The target is the CRISPR type III-B/RAMP module-associated protein Cmr5 from Bacteroides fragilis.

Target sequence: MKISKKLIEYAIEALRANNIITNDNQYPKVFKGYISSFGAAVIQSGLIPAIIFFENEDNDADADRHKIIGVLKDIINAMRQQYTVTDVTILVSSQIPTNNSMAQYIIEHGNTDQLLKEITEAAVAMKLALRMYKSK

Starting minibinder sequence: SDEELELEFDEELEAILYDAGRKFRKAMEGSPDLEEFKKKLAKLLGEVLKEVEKLAKKYSRVVNEKEAKEALGVVRDLFDMMLFGAKLYFAAKA

Modelled complex:
């Protein structure tokens, strides 16, 4: 799996837009744990169950867990905008709605191998982006 | 450096979480029903919590008590998520 410089740049922008990287250039240490946990959940339980659980905004131990879904959407949408030539086999849809459930999007458009690849690459890009910042 | 220690903690925590997922799946697929699986689940969760607790102590220079509790919370959340998936698995098998 190859992670481009551009994908990492989109991850930084998404992490800021979702208030994970704050104005002091720091992020909650637990957020790396959430990224790793999401990866494990996808492998073990599948993409849809993992998305449903992570997008749940209930405020258990950490208010930041659900934000991983917003970051994923923003990264994927930014990458999709890069293509000037649409490959039919890649095109699942135009943009993932940021104001709607991601689980609902997957139900409506299908859980495709391409989407899983996009989510996996976005998750890795998040981890790489956070290595450039200090945890708090 | 502290940055290197923190990266080591993060990478080891991730390895523990992924290994927990693999062990969870193996136990799930090797169980005849949800009730037998739940017995294995309790033991596995306890083992993973102990591993993460030991890891946090090993990296105490860069992991404080609050952050250690958060890491244990991440484990508990992961197991809750995986149990939801296991319930679907056994329901489909029945």
């Amino acid at each position: 799996m190859k992670i481009s410089k551009k994908l990492i740049e989109y991850a930084i922008e998404a992490l800021r837009a979702n208030n994970i990287i704050t104005n002091d250039n720091q992020y909650p240490k637990v957020f790396k744990g959430y990224i790793s946990s999401f990866g494990a959940a996808v492998i073990q339980s599948g993409l849809i169950p993992a998305i449903i659980f992570f997008e749940n905004e209930d405020n258990d131990a950490d208010a930041d867990r659900h934000k991983i879904i917003g970051v994923l959407k923003d990264i994927i949408n930014a990458m999709r905008q890069q293509y000037t030539v649409t490959d039919v086999t890649i095109l699942v849809s135009s943009q993932i709605p940021t104001n709607n459930s991601m689980a609902q999007y997957i139900i409506e458009h299908g859980n495709t191998d391409q989407l899983l690849k996009e989510i996996t690459e976005a998750a890795v890009a998040m981890k790489l982006a956070l290595r450039m910042y200090k945890s708090k | 450096s502290d940055e290197e220690l923190e990266l080591e903690f993060d990478e080891e925590l991730e390895a523990i979480l992924y290994d927990a997922g693999r062990k969870f799946r193996k136990a799930m697929e090797g169980s005849p029903d949800l009730e037998e699986f739940k017995k294995k689940l309790a033991k596995l969760l306890g083992e993973v919590l102990k591993e993460v607790e030991k890891l946090a102590k090993k990296y105490s220079r860069v992991v404080n008590e609050k952050e250690a509790k958060e890491a244990l919370g991440v484990v508990r959340d992961l197991f809750d998520m995986m149990l939801f998936g296991a319930k679907l698995y056994f329901a489909a098998k029945a």

All structures and binding outcomes described here are computed predictions, with no laboratory measurement behind them.

## Candidate 1: position 67

In the binder's third helix, E67 rests against target K29. What happens on changing E to D at position 67?

Result: The substitution is predicted to strengthen binding greatly, and this candidate becomes the working design. D67 keeps the contact with target K29 and adds a salt bridge to it, while binder L88 gains a contact with target P49. The charge is unchanged, so the shorter side chain probably places its carboxylate better for pairing with the lysine.

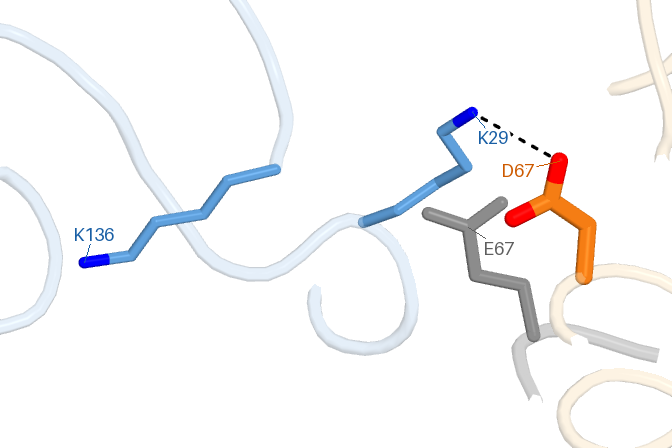
E to D at binder position 67 beside target K29 and K136, with the old side chain gray, the new one orange and target residues blue. These views use one predicted model apiece and draw its polar contacts as dashes; the discussion ignores those that don't recur across predictions.

## Candidate 2: position 81

Binder M81, also in helix 3, lies against target A41 and F53. How does M to E at position 81 fare?

Result: The modelled interaction gets much weaker, so M81 stays. The candidate cannot be placed reliably on the target, leaving its contacts unknown. A likely cause is the cost of taking a charged group out of water and setting it against nonpolar side chains.

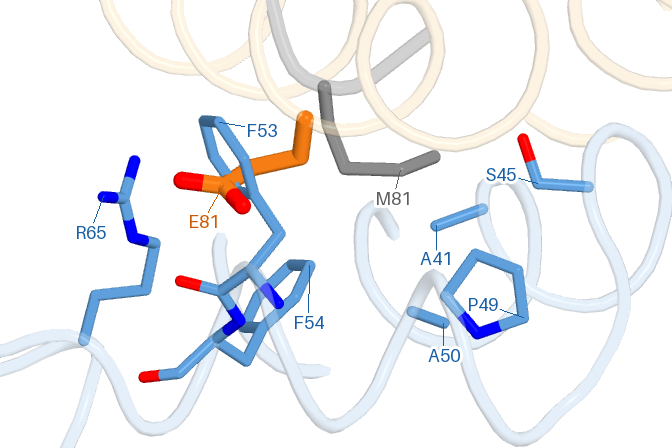
M to E at position 81, overlaid on the working design's pose, with target residues including A41, F53 and F54.

## Candidate 3: position 86

Binder A86 in helix 3 only grazes target Q44 and S45. What follows from A to Q at position 86?

Result: This candidate is expected to be a weaker binder and is set aside. Q86 finds no lasting partner. Binder F24 and M82 lose contact with target Q44, binder L78 leaves target S37, and binder E70 comes near the like-charged target D62. The larger side chain may disturb the fit of the surrounding interface.

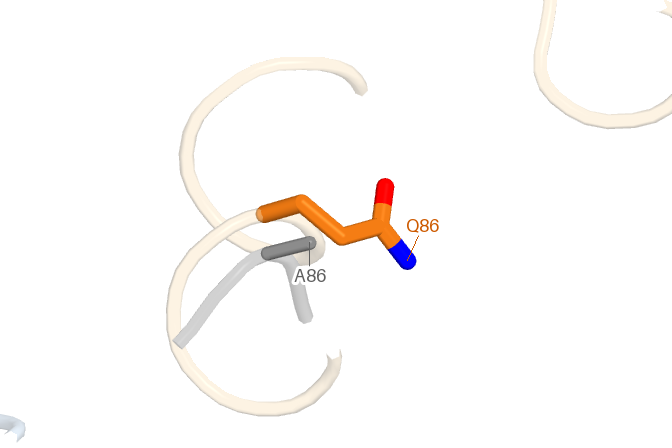
A to Q at position 86, with no target residue near enough to draw.

## Candidate 4: position 25

In helix 1, binder R25 lies along target Q44 and hydrogen-bonds to its backbone. What does R to N at position 25 do?

Result: The substitution is computed to be strongly unfavorable, and R25 is retained. N25 still touches target Q44 but lacks the hydrogen bond. Binder Y18, L78 and F84 also lose their respective contacts with target S36, S37 and P49. Asparagine is shorter, uncharged and less suited to a helix, any of which could contribute.

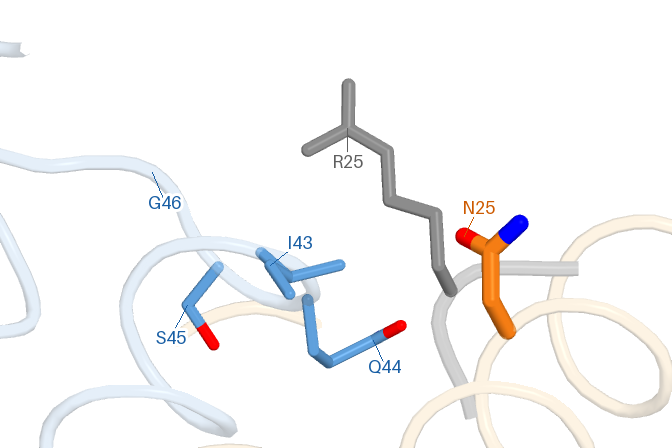
R to N at position 25, with target I43, Q44, S45 and G46.

## Candidate 5: position 25

The working design still has R25 reaching the backbone of target Q44. What about R to A at position 25?

Result: Binding is predicted to weaken, so arginine stays. A25 touches target Q44 without the hydrogen bond, and contacts elsewhere hold. Alanine suits a helix better than asparagine, which may explain the smaller penalty. The remaining cost suggests that length or positive charge matters here.

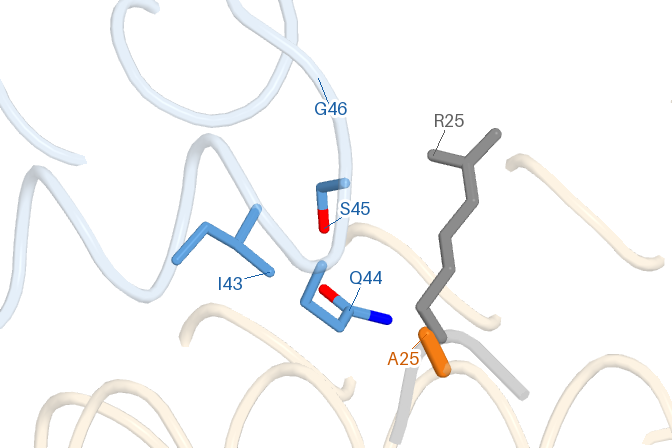
R to A at position 25, near target I43, Q44, S45 and G46.

## Candidate 6: position 80

Binder D80 in helix 3 sits against target F53. How does D to S at position 80 compare?

Result: The modelled interaction gets weaker, and D80 is kept. S80 still meets target F53, but binder F84 loses that ring, binder L88 loses target P49, and binder Y18 loses target S36. Binder E70 also approaches the negative charge of target D62. The local contact does not explain the outcome, which may reflect a wider shift in fit.

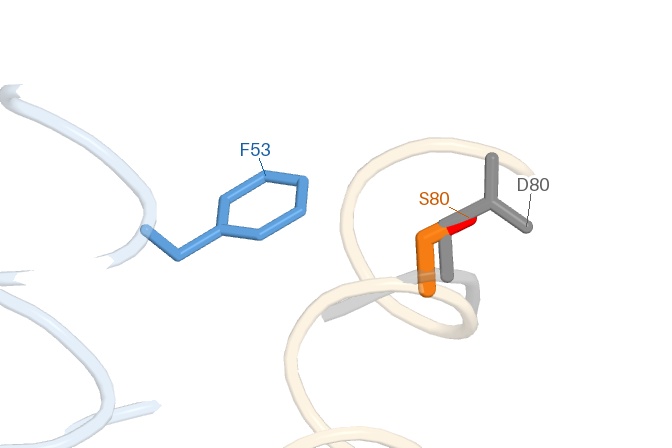
D to S at position 80, beside target F53.

## Candidate 7: position 24

Binder F24 in helix 1 leans on target Q44. What is the effect of F to S at position 24?

Result: The substitution is computed to be favorable and joins D67 in the working design. S24 stays in contact with target Q44 and now hydrogen-bonds to it. Binder M28 also reaches that glutamine, although binder L78 loses target S37. A small hydroxyl-bearing side chain plausibly suits this polar partner better than a bulky aromatic ring.

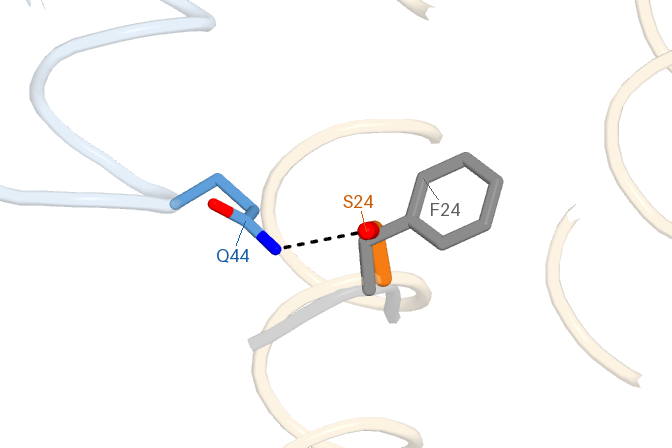
F to S at position 24, beside target Q44.

## Candidate 8: position 21

Binder G21 in helix 1 makes only faint contact with target A40, I43 and Q44. What comes of G to A at position 21?

Result: Predicted binding is about the same, and the working design keeps glycine. A21 settles against target A40 and I43, while binder M81 loses target A50. There appears to be room for a methyl group, but no net benefit from it.

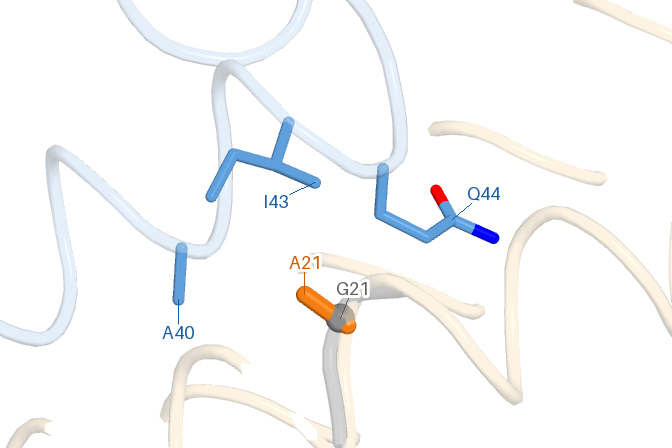
G to A at position 21, with target A40, I43 and Q44.

## Candidate 9: position 21

With binder G21 still just within reach of target A40, I43 and Q44, how does G to W at position 21 fare?

Result: This candidate is expected to be a far weaker binder and is not carried forward. No dependable bound arrangement emerges, so no new contacts can be assigned. Tryptophan is probably too large for a spot where helix 1 passes close to the target.

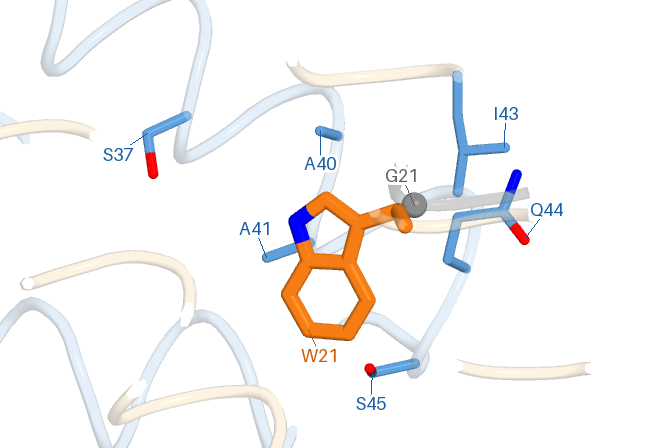
G to W at position 21, with target residues including A40, I43 and Q44.

## Candidate 10: position 70

Binder E70 in helix 3 touches target V30. What happens with E to T at position 70?

Result: The substitution is computed to be roughly neutral, so E70 remains. T70 also touches target V30, while binder V74 loses target Y34. A contact with valine makes no use of a negative charge, which may be why threonine serves about equally well.

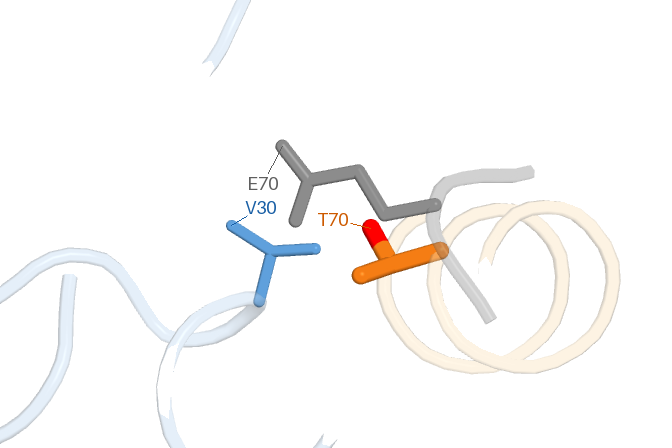
E to T at position 70, next to target V30.

## Candidate 11: position 85

In helix 3, binder G85 brushes target S45 and P49. What does G to N at position 85 do?

Result: The modelled interaction is essentially unchanged, and G85 stays. N85 hydrogen-bonds to target Q44 and rests on target S45. However, binder S24 and M28 no longer fit closely against target Q44, and binder F84 loses target P49. The gains and losses may cancel.

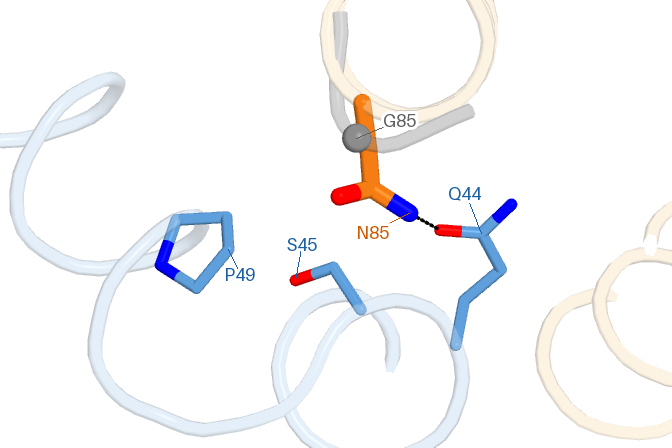
G to N at position 85, with target Q44, S45 and P49.

## Candidate 12: position 18

Binder Y18 in helix 1 covers target S36, G39, A40 and I43. How does Y to L at position 18 compare?

Result: The candidate is expected to bind about as well, and the working design retains Y18. L18 keeps target G39, A40 and I43 but gives up target S36. Nonpolar coverage of this patch seems to matter more than the ring or its hydroxyl.

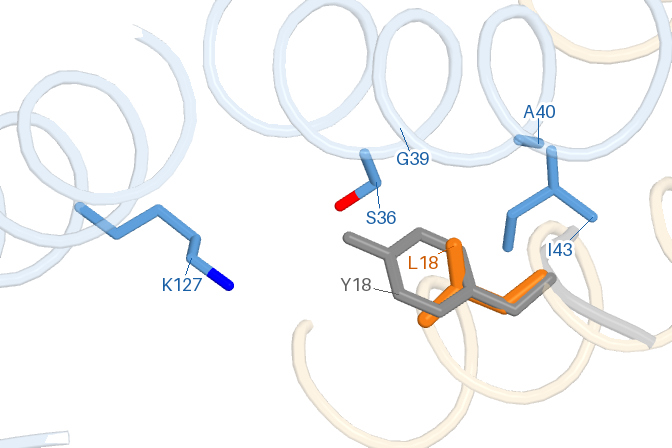
Y to L at position 18, with target S36, G39, A40, I43 and K127.

## Candidate 13: position 21

Binder G21 has no side chain and only skims target A40, I43 and Q44. What follows from G to N at position 21?

Result: The substitution is predicted to weaken binding sharply, so glycine remains. The binder's placement is too uncertain to read contacts from. With alanine tolerated and both asparagine and tryptophan disfavored, the simplest inference is a tight size limit. Burying a polar amide may add to the cost.

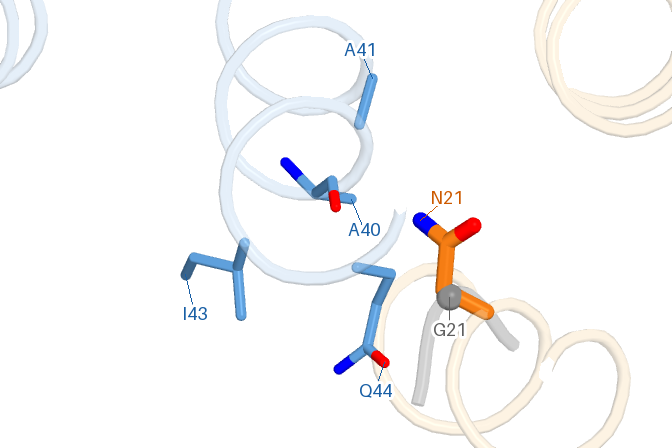
G to N at position 21, with target A40, A41, I43 and Q44.

## Candidate 14: position 25

Binder R25, now next to S24, still contacts target Q44 and hydrogen-bonds to its backbone. What is the effect of R to K at position 25?

Result: Computed binding hardly changes, and R25 is kept. K25 touches target Q44 without the backbone hydrogen bond, so that bond appears dispensable, at least with binder S24 present. Like arginine, lysine offers length and positive charge, which may be why it fares better than alanine or asparagine.

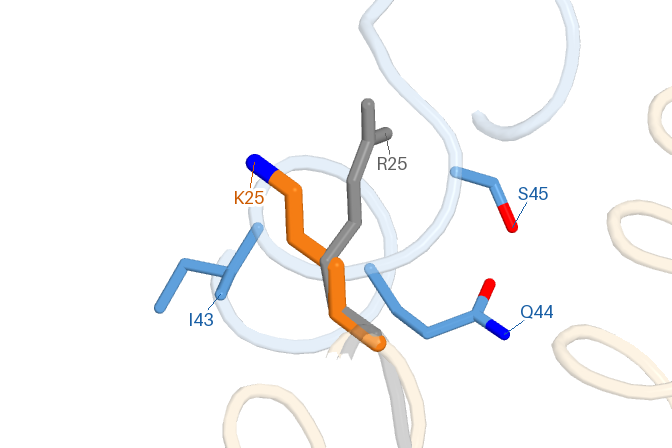
R to K at position 25, with target I43, Q44 and S45.

## Candidate 15: position 37

Binder F37 in helix 2 has a glancing contact with target Q44. What comes of F to V at position 37?

Result: The modelled interaction holds about level, leaving the working design as it is. V37 has no persistent target contact. Binder M82 gains a backbone hydrogen bond with target Q44, binder S24 and M28 lose their close fit against that residue, and binder M81 loses target A50. Position 37 probably contributes little directly to the interface.

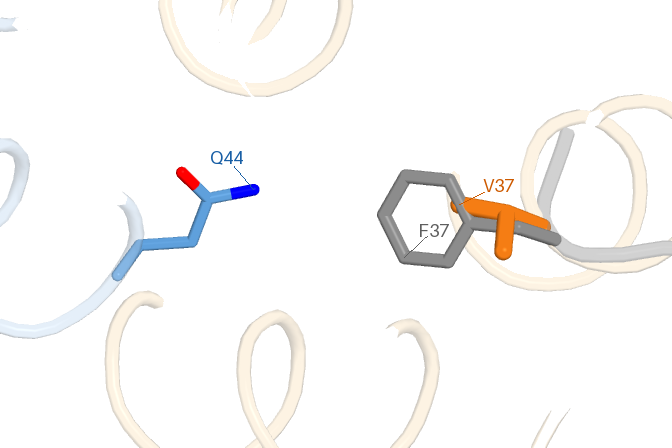
F to V at position 37, with target Q44.

## Candidate 16: position 84

Binder F84 in helix 3 spans target P49, I52 and F53. How does F to I at position 84 fare?

Result: Little change in binding is predicted, and F84 stays. I84 reaches only target F53. Binder M81 trades target A41 and A50 for target F54, and binder M28 loses target Q44. The contacts do not readily explain this tolerance, though the hydrophobic patch may accept more than one arrangement.

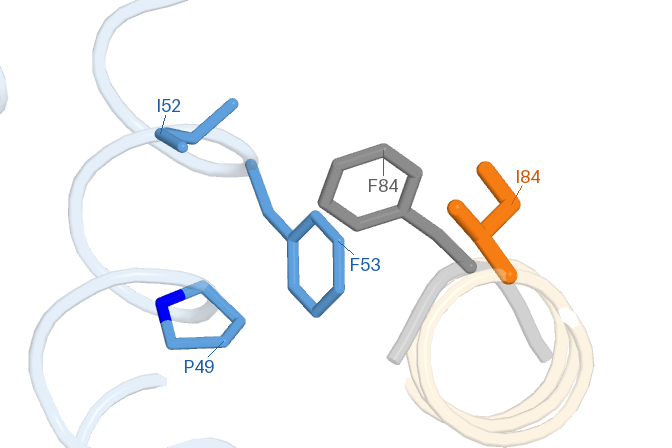
F to I at position 84, with target P49, I52 and F53.

## Candidate 17: position 78

Binder L78 in helix 3 nestles against target A40 and A41. What happens with L to W at position 78?

Result: The substitution is computed to be highly unfavorable, so L78 is retained. W78 makes only marginal contact with target S37 and A40. Binder L17 loses target S36, binder V74 loses target Y34, and binder R25 loses its hydrogen bond to target Q44. Although binder M81 and M82 pick up contacts, the bulky ring probably keeps both helices from seating properly.

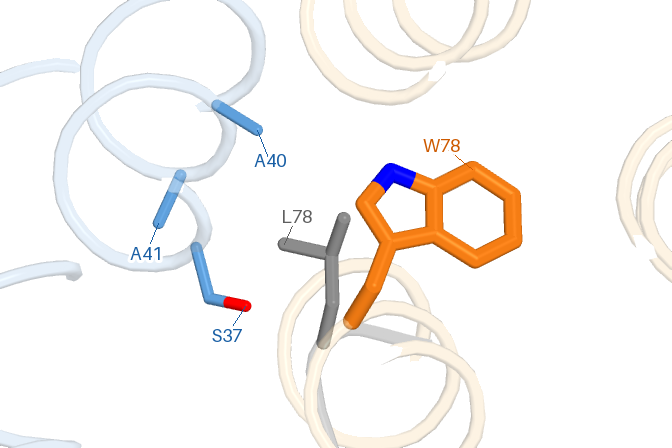
L to W at position 78, with target S37, A40 and A41.

## Candidate 18: position 88

Toward the end of helix 3, binder L88 rests on target P49. What does L to M at position 88 do?

Result: This candidate is expected to be a comparable binder, and L88 remains. M88 keeps the contact with target P49, while binder M81 loses target A50. Either nonpolar side chain seems able to cover the proline.

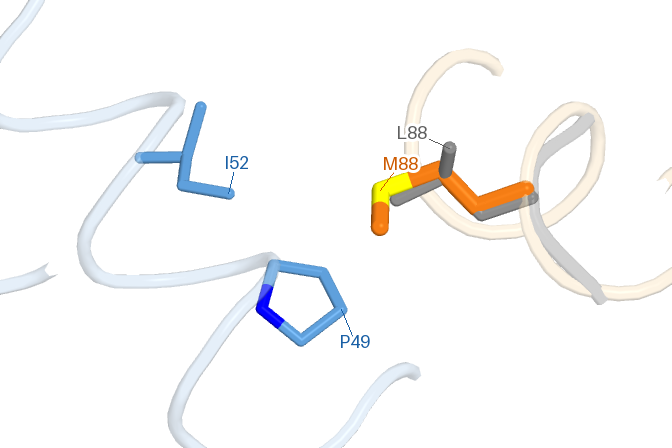
L to M at position 88, with target P49 and I52.

## Candidate 19: position 14

Binder E14 in helix 1 lies against target S36, hydrogen-bonds to it and forms a salt bridge with target K127. How does E to V at position 14 compare?

Result: The modelled interaction gets far weaker, and E14 is kept. V14 scarcely reaches target S36 or K127. Binder M28 loses target Q44, while binder M81 gains target F54. Valine's short, nonpolar side chain can form neither the hydrogen bond nor the salt bridge, which likely accounts for the loss.

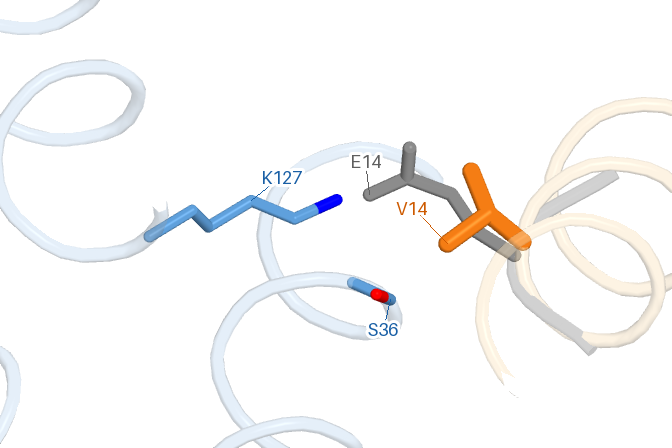
E to V at position 14, with target S36 and K127.

## What the predictions favor

The best design overall is candidate 7, which combines E to D at position 67 with F to S at position 24. It is expected to be a much stronger binder than the starting design, and its interface is modelled with confidence.

Final sequence: SDEELELEFDEELEAILYDAGRKSRKAMEGSPDLEEFKKKLAKLLGEVLKEVEKLAKKYSRVVNEKDAKEALGVVRDLFDMMLFGAKLYFAAKA

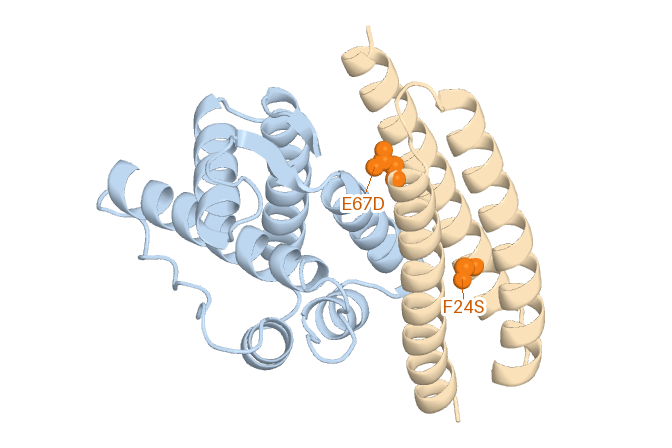
The whole final complex, with the target pale blue, the binder pale orange and the side chains that differ from the start as orange spheres.

The predictions favor a binder that lays helices 1 and 3 across Cmr5 with a closely fitted nonpolar center. Binder L78 covers target A40 and A41, and binder M81 meets target A41, A50 and F53. Binder position 21 is best kept as small as glycine or alanine. Other nonpolar contacts are more forgiving: the binder accepts Y or L at position 18, F or I at position 84, and L or M at position 88.

Around this center, the models favor well-placed acidic side chains facing the target's positive charges, notably binder D67 with target K29 and binder E14 with target K127. Binder D10, E11 and D77 also pair with target K32, R131 and R65, respectively, though no candidate tests them. Near target Q44, the preferred binder residues are a small hydrogen-bonding serine at position 24 and a long, positive arginine or lysine at position 25.

The largest predicted penalties in the binder come from a negative charge at position 81, tryptophan at 78, asparagine or tryptophan at 21, valine at 14 and asparagine at 25. Alanine at 25, serine at 80 and glutamine at 86 are also disfavored. An added contact alone does not ensure stronger predicted binding, as alanine at 21 and asparagine at 85 show, so each substitution is best judged by its effect on the whole interface.